Researcher: The surface this nanobody covers is mostly loops, with nearby strands and a short stretch of helix, on a YARHG domain-containing protein from Candidatus Accumulibacter.

The target sequence: MPRPSFFFLASSALIPCVAAPAAPPAGSFGFDWLRPSSARCSVISETALKDFRSCEYHADGTFGLRDPAFACRRNEKSEYLVYESKAACVRNLETMKANAP

The starting nanobody: EVQLQASGGGFVQPGGSLRLSCAASGYTVGDYPMGWFRQAPGKEREFVSAIVEVSEDTTYYADSVKGRFTISRDNSKNTVYLQMNSLRAEDTATYYCAPASARLFSPSYDDKDYWGQGTQVTVSS

Here is the predicted structure of the unmutated complex.
């Protein structure tokens, strides 16, 4: 009779939550792209994650930058772009704030 | 019922200028972030520019158009503009306007119902 070695694989499935990039992990970096002139890159806390209504992952980036990002909606006037690293967050925020007066 | 009408395209020589207009009916341009993207035949949809912060008209540009293109908004006419200067052959595309969103302005997204017919810009030497 074959042993149910799937139970050992289940215990070895140490990162089952990795499969769904439905939300960024806590400790990611983001800014509110709908208000870039006043936004700053900040660490996304677990409390902030609970305030997002939804997140959508963009593996190819958005708005002309290729850094992968989550777009996380808080409400009708607030949506965060969230990045794995501070460097990616700052690069995207600084690009959005770069403008012609 | 919401319609976005892009216009002002045409044929122009390299180094020339065009001004595109995007007139909206069925919603108020000043209440939403707005943007432009373009698509050439056989290529992915490419972000061009957005005006994102409603109260301060903060603007954003793709690197390929910075310094050459200027987005602006006239709320009294419910219209968004794209002033295109120093045009190059690689700017040849159909230009579309749409409400700016991370989904609509991702290169992977393709939903033609949001941006209407677009306007053709052809830059030819």
């Amino acid at each position: 009779m074959p042993r149910p070695s799937f139970f050992f694989l289940a215990s070895s499935a140490l990162i089952p939550c990795v499969a769904a990039p439905a939300a960024p992990p806590a400790g990611s970096f983001g800014f509110d792209w709908l208000r870039p002139s006043s936004a700053r890159c900040s660490v996304i806390s677990e409390t902030a994650l609970k305030d997002f209504r939804s997140c959508e992952y963009h593996a190819d980036g958005t708005f002309g930058l290729r850094d992968p990002a989550f777009a996380c909606r808080r409400n009708e006037k607030s949506e965060y772009l969230v990045y794995e690293s501070k460097a990616a967050c700052v690069r995207n925020l600084e690009t959005m704030k770069a403008n012609a007066p | 019922e919401v319609q976005l009408q892009a216009s002002g395209g045409g044929f122009v020589q390299p180094g020339g200028s065009l001004r595109l207009s995007c007139a909206a009916s069925g919603y108020t341009v000043g209440d939403y972030p707005m943007g432009w993207f373009r698509q050439a035949p056989g290529k992915e949809r490419e972000f061009v520019s957005a005006i994102v912060e409603v109260s301060e008209d903060t603007t954003y540009y793709a690197d390929s158009v910075k310094g050459r293109f200027t987005i602006s908004r006239d709320n009294s006419k419910n219209t968004v503009y794209l002033q295109m200067n120093s045009l190059r052959a690689e700017d040849t595309a159909t230009y579309y306007c749409a409400p700016a969103s991370a989904r609509l302005f991702s290169p992977s997204y393709d939903d033609k119902d949001y941006w209407g017919q677009g306007t053709q810009v052809t830059v030819s030497s």

Modeller: Every structure and binding outcome here is computed, not measured. Numbering runs sequentially along each chain, with no antibody scheme. Each trial is compared with the baseline, the best design up to that point, and edits always name binder residues.

Researcher: Does P33→I + T59→E help or hurt?

Modeller: It is predicted to hurt badly. Binder P33 in CDR1 rests against target L34, while T59 in CDR2 only grazes the target around M96 and N99. The variant has no reliable placement. Losing proline's rigidity or adding a charge could each be responsible.

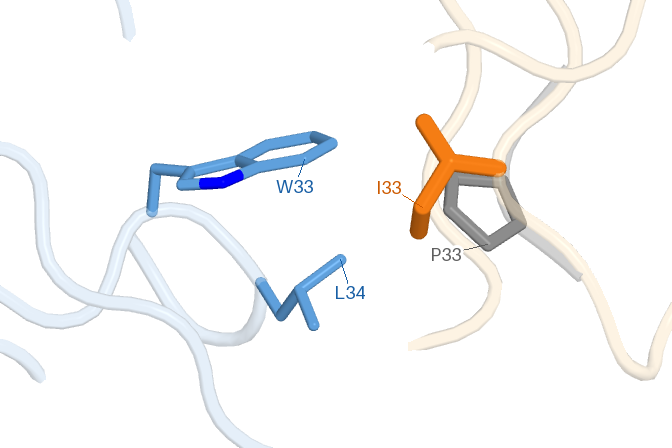
P33→I near target W33 and L34, with the old side chain gray, the new one orange and target residues blue. Only one of the repeated predictions is pictured each time, with dashes for its possible hydrogen bonds; only those that persist from model to model count as bonds in the text.

Researcher: Would S101→D + R103→A in CDR3 hurt the binder's grip?

Modeller: Yes, it should weaken binding greatly. Binder S101 lightly brushes target W33 and F63, and R103 forms a salt bridge with target E56. No dependable pose emerges afterward. Both edits make the loop more negative, which may suit this partly acidic surface poorly.

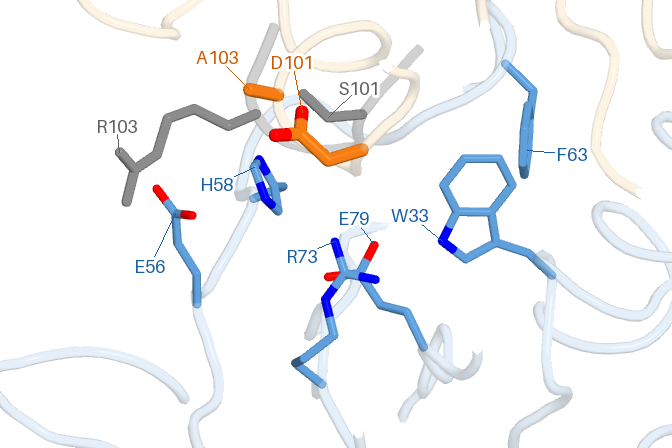
S101→D + R103→A near target W33, E56, F63 and E79.

Researcher: Does E56→S + S108→N raise, lower or preserve binding?

Modeller: It raises predicted binding, and both edits enter the baseline. Binder E56 in CDR2 skims target S37, and S108 in CDR3 skims target D60. Neither replacement keeps a lasting contact, so the contacts don't explain the gain.

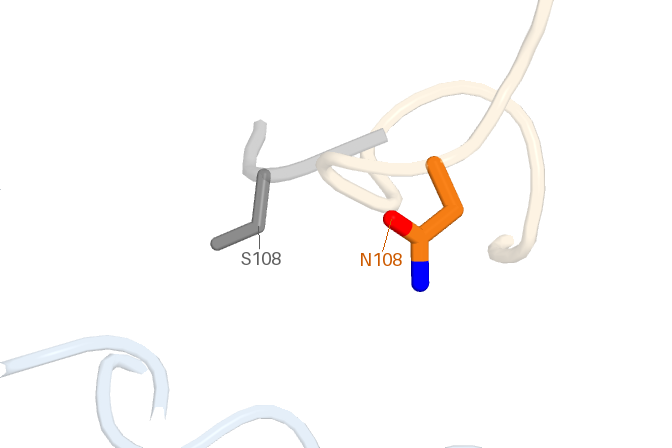
S108→N, with no target residue close enough to be drawn.

Researcher: I'm considering ordering L104→S + F105→Y. Does it bind better or worse than the baseline?

Modeller: Better, by prediction, and both edits are carried forward. Binder position 104 in CDR3 stays clear of the target either way. F105 lies against target F63, whereas tyrosine also reaches target H58 and T62 and hydrogen-bonds to the F63 backbone. Binder F37 gains contact with F63 too, though binder E53 and Y60 lose some contacts. A ring with a polar tip plausibly suits this mixed patch, but the serine may contribute.

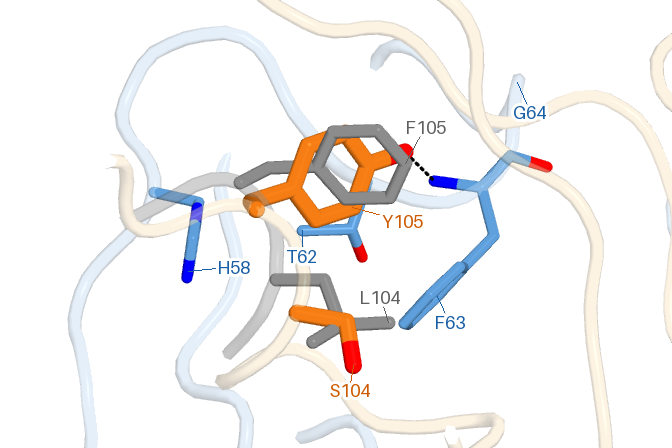
L104→S + F105→Y near target H58, T62 and F63.

Researcher: Does Y32→L + A50→G reduce affinity?

Modeller: Yes, computed affinity falls sharply. Binder Y32 in CDR1 lies along target E76 and K77, and leucine keeps only E76. A50 in CDR2 touches target W33, a contact glycine loses. Binder S101 also gives up a hydrogen bond to target E79. Removing the methyl group may leave a gap beside the tryptophan, though that edit isn't isolated.

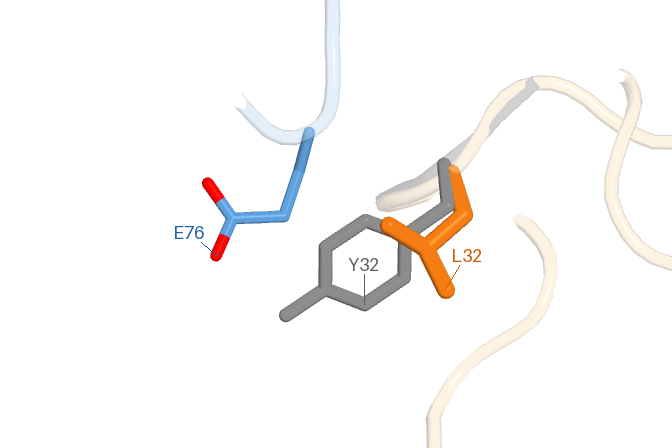
Y32→L beside target E76.

Researcher: Is V52→R + Y105→V a help or a hindrance?

Modeller: A major hindrance in the prediction. Binder V52 in CDR2 nestles against target W33, L34 and P36. Arginine hydrogen-bonds to the L34 backbone, but loses W33 and P36 and brings positive charge near target R35. Valine at binder 105 loses target F63 altogether. Both changes probably cost hydrophobic contact.

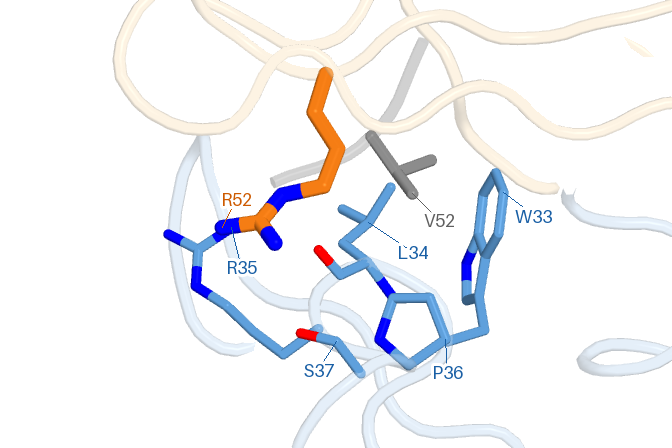
V52→R near target W33, L34, R35 and P36.

Researcher: Would E53→L + Y105→G loosen the grip?

Modeller: Yes, a large loss is expected. Binder E53 in CDR2 lies along target R35 and P36 and hydrogen-bonds to the backbone and side chain of S37. Leucine cannot make those bonds and merely grazes target L34. Glycine removes the binder's ring from target F63, and the pose shifts. Binder R103 pairs with target E56, which evidently doesn't compensate.

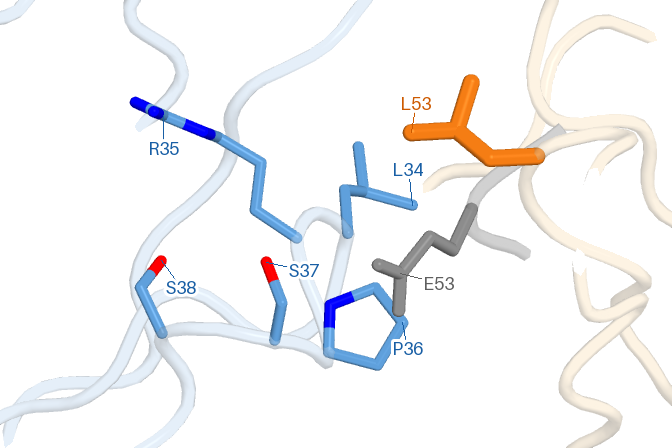
E53→L beside target L34, R35, P36 and S37.

Researcher: What does E53→T + A102→T do to binding?

Modeller: It lowers modelled binding greatly. Binder A102 in CDR3 touches target F63 and bonds through its backbone to target E79. Threonine keeps those, adds a side-chain bond to E79 and reaches target T62 and A71. At binder 53, however, threonine retains only target P36. The lost S37 bonds may outweigh the additions, or the larger residue at 102 may crowd its site.

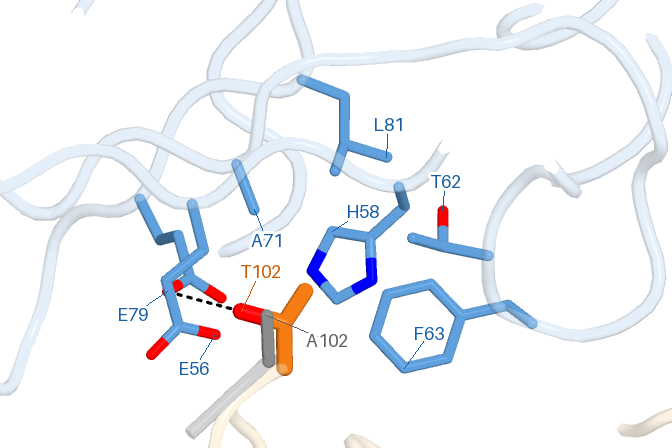
A102→T among target T62, F63, A71 and E79.

Researcher: If I order Y32→R + A100→Y, should I expect better or worse binding?

Modeller: Much worse, according to the prediction. Binder Y32 contacts target E76 and K77, and A100 in CDR3 sits against target W33. The variant finds no convincing pose. Tyrosine may be too bulky for the alanine's place, though the arginine could also be at fault.

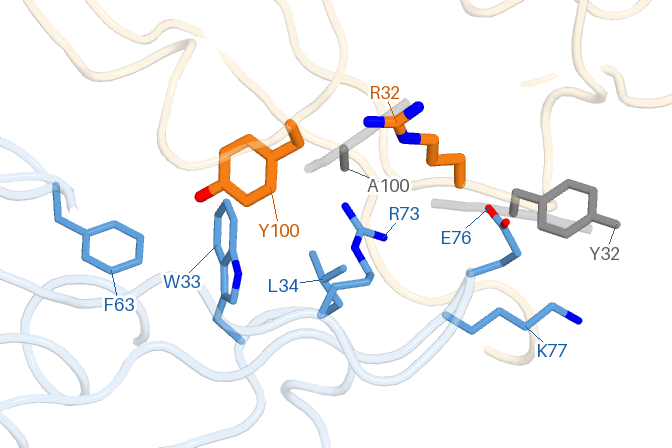
Y32→R + A100→Y near target W33, L34, E76 and K77.

Researcher: Does Y32→T + T58→K reduce affinity?

Modeller: No, it raises predicted affinity, and both edits join the baseline. Threonine at binder 32 gives up target E76 and K77, while lysine at 58 in CDR2 touches target P36 just as threonine does. Binder K66 loses a bond to the target A98 backbone. The contacts don't account for the gain, but they suggest Y32 is dispensable.

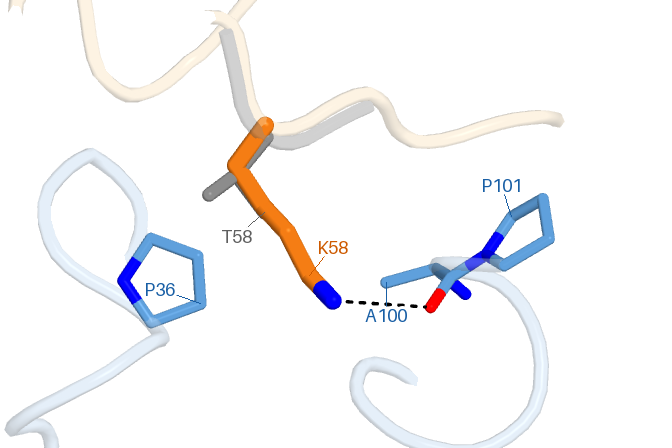
T58→K near target P36, A100 and P101.

Researcher: Does V52→L + E53→Q help or hurt?

Modeller: It is predicted to hurt. Leucine at binder 52 keeps target L34 and P36 but loses W33. Glutamine at 53 leaves target R35, P36 and S37 for K77. These look like conservative swaps, yet the site seems sensitive to valine's shape, glutamate's charge, or both.

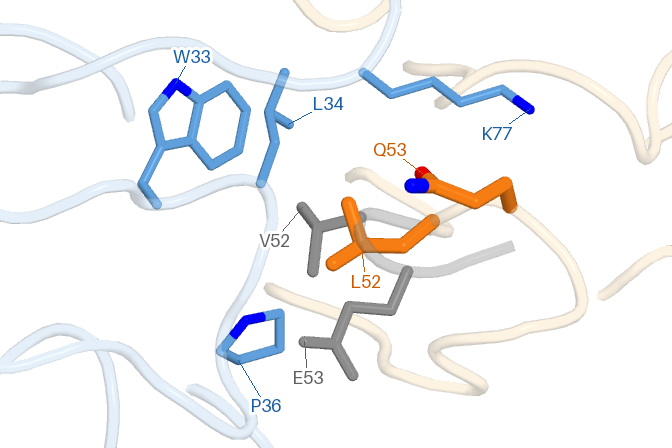
V52→L + E53→Q near target W33, L34, P36 and K77.

Researcher: Would V52→D + Y105→V hurt the grip?

Modeller: Yes, it should weaken it severely, and no trustworthy pose remains. Aspartate puts a charge where binder V52 meets target W33, L34 and P36, and valine removes the ring that meets target T62 and F63. Both hydrophobic patches probably suffer.

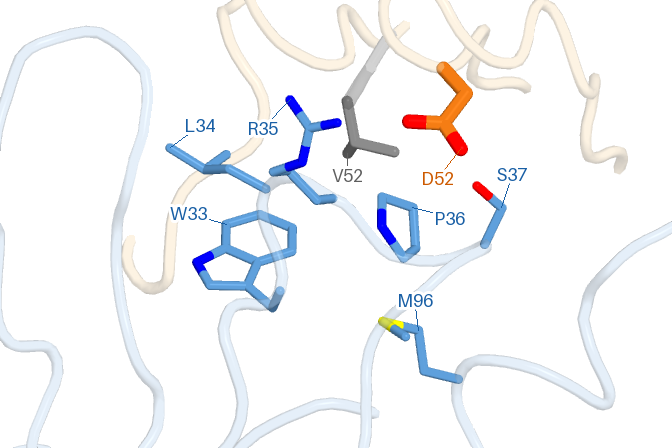
V52→D near target W33, L34 and P36.

Researcher: Does T32→N + E53→W raise, lower or preserve binding?

Modeller: It lowers computed binding. Binder T32 has no persistent contact, and asparagine only brushes target E76 and K77. Tryptophan at 53 leans on target R35 but loses P36 and the S37 bonds, while binder V52 slips off target W33. Bulk appears to be a poor substitute for the carboxylate.

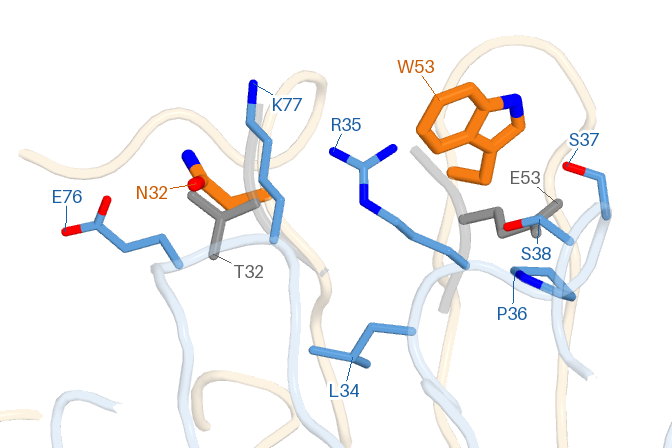
T32→N + E53→W near target R35, S37, E76 and K77.

Researcher: Would an E53→D + R103→P variant be a better or worse one to order?

Modeller: Far worse in predicted binding, with no credible placement. Aspartate keeps binder E53's charge but may be too short to reach target S37. Binder R103 now sits near the like-charged target R73. Proline removes that charge, but also restricts the backbone and could distort CDR3.

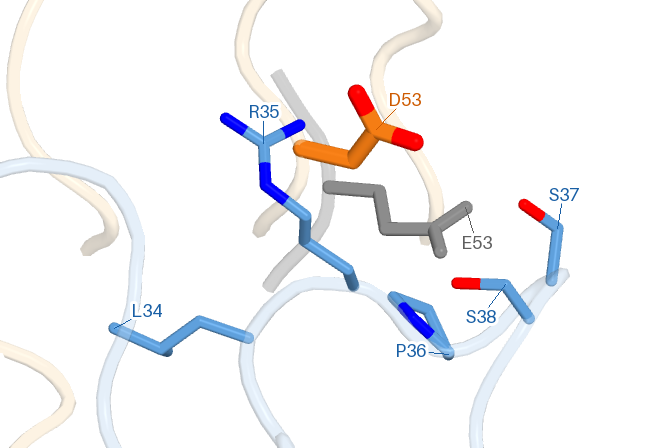
E53→D beside target R35, P36 and S37.

Researcher: Does E53→S + V54→F reduce affinity?

Modeller: Yes, the expected drop is large. Serine at binder 53 loses hold of target R35, P36 and S37. Phenylalanine at 54 in CDR2 touches target K77, as valine does, and binder F37 and Y60 both come away from target F63. Serine can hydrogen-bond but probably lacks the reach.

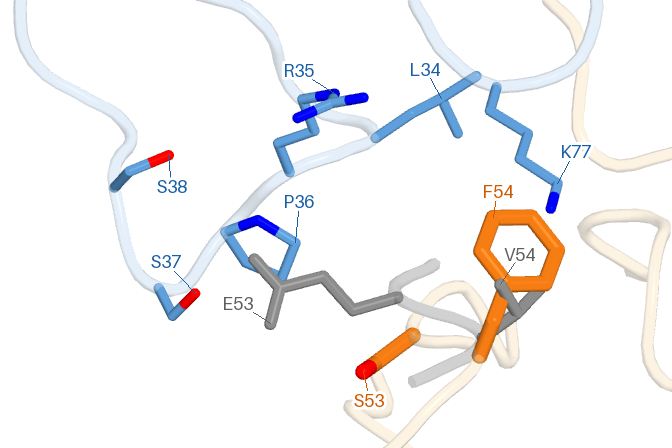
E53→S + V54→F near target R35, P36, S37 and K77.

Researcher: Does A50→V + R103→P help or hurt?

Modeller: It hurts heavily in the prediction, leaving the pose unresolved. Valine may crowd target W33 where binder A50 fits, and proline again replaces the arginine near target R73. Glycine and valine at 50 both appear in losing pairs, hinting at a narrow size preference, but proline alone could explain this result.

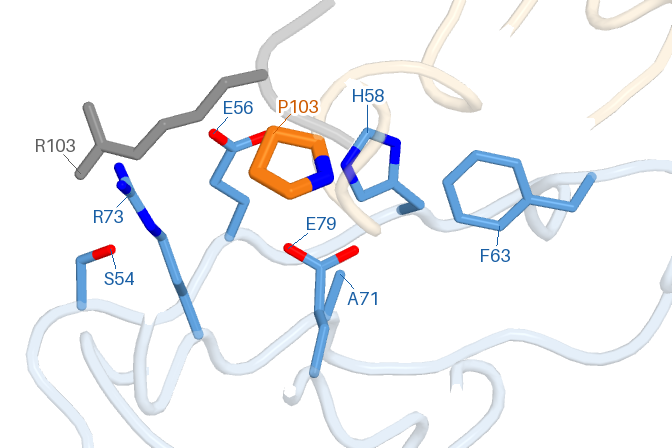
R103→P near target E56, F63, R73 and E79.

Researcher: Would E53→I + S101→N weaken the grip?

Modeller: Yes, modelled binding falls steeply. Isoleucine loses binder E53's contacts with target R35, P36 and S37. Asparagine trades binder S101's hydrogen bond to target E79 for one to the N75 backbone, and touches target L34, R73 and E79. The pose moves, pulling binder V52 off target W33 and binder Y60 off target F63. Binder R103 bridges to target E56, again without rescuing the design.

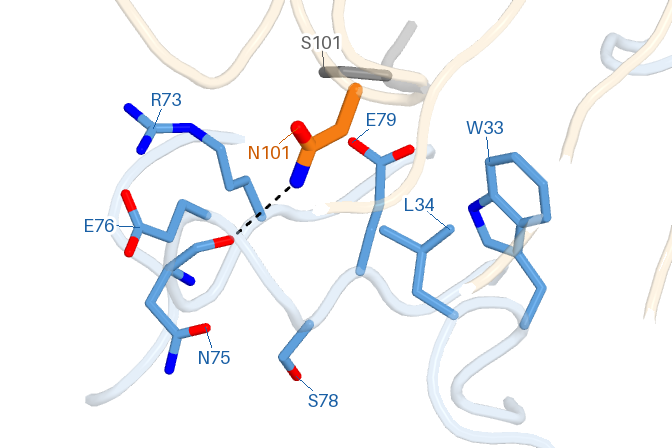
S101→N near target L34, R73, N75 and E79.

Researcher: Does E53→L + A102→K raise, lower or preserve binding?

Modeller: It lowers predicted binding greatly, and the binder has no settled position. Leucine removes the group that bonds to target S37. Lysine might seem a good partner for target E79, but may not fit where binder A102 tucks against target F63.

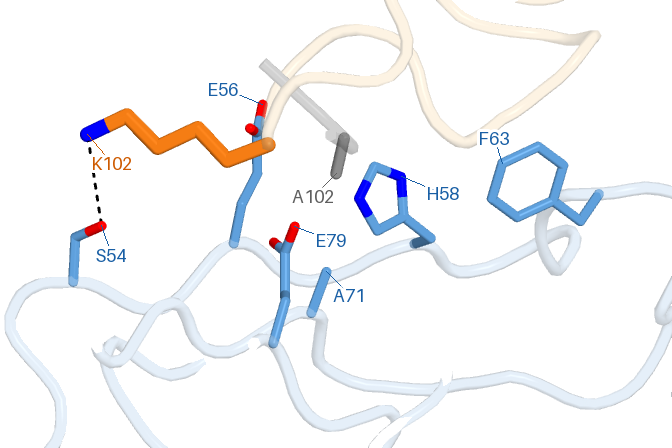
A102→K near target E56, F63, A71 and E79.

Researcher: Which design comes out best overall?

Modeller: The one carrying Y32→T + E56→S + T58→K + L104→S + F105→Y + S108→N. It is predicted to bind far better than the start, with a confidently modelled interface.

Its sequence: EVQLQASGGGFVQPGGSLRLSCAASGYTVGDTPMGWFRQAPGKEREFVSAIVEVSSDKTYYADSVKGRFTISRDNSKNTVYLQMNSLRAEDTATYYCAPASARSYSPNYDDKDYWGQGTQVTVSS

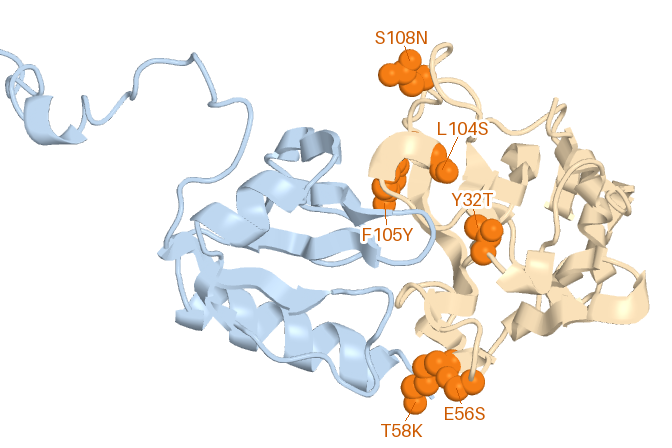
The whole final complex, with the target pale blue, the binder pale orange and side chains that differ from the start as orange spheres.

Researcher: What does this target want from a binder?

Modeller: Every edit comes paired, so individual preferences are inferences. The predictions favor compact nonpolar residues against target W33, L34 and P36, supplied by binder P33, A50, V52 and A100. They favor glutamate at binder 53, lying along target R35 and bonding to S37, since every pair that replaces it loses ground.

Around target F63 they favor aromatic rings: binder Y105 together with framework F37, F47 and Y60. Small residues at binder 101 and 102 hydrogen-bond to target E79, while binder Y61 and K66 hold target N99. Small polar side chains are accepted at binder 32, 56, 104 and 108, and lysine at 58.

The predictions argue against charge at binder 52, extra bulk at 50 or from 100 to 102, losing the ring at 105, and alanine or proline in place of R103. They give no support to trading the hydrogen bonds with target S37 for new contacts elsewhere.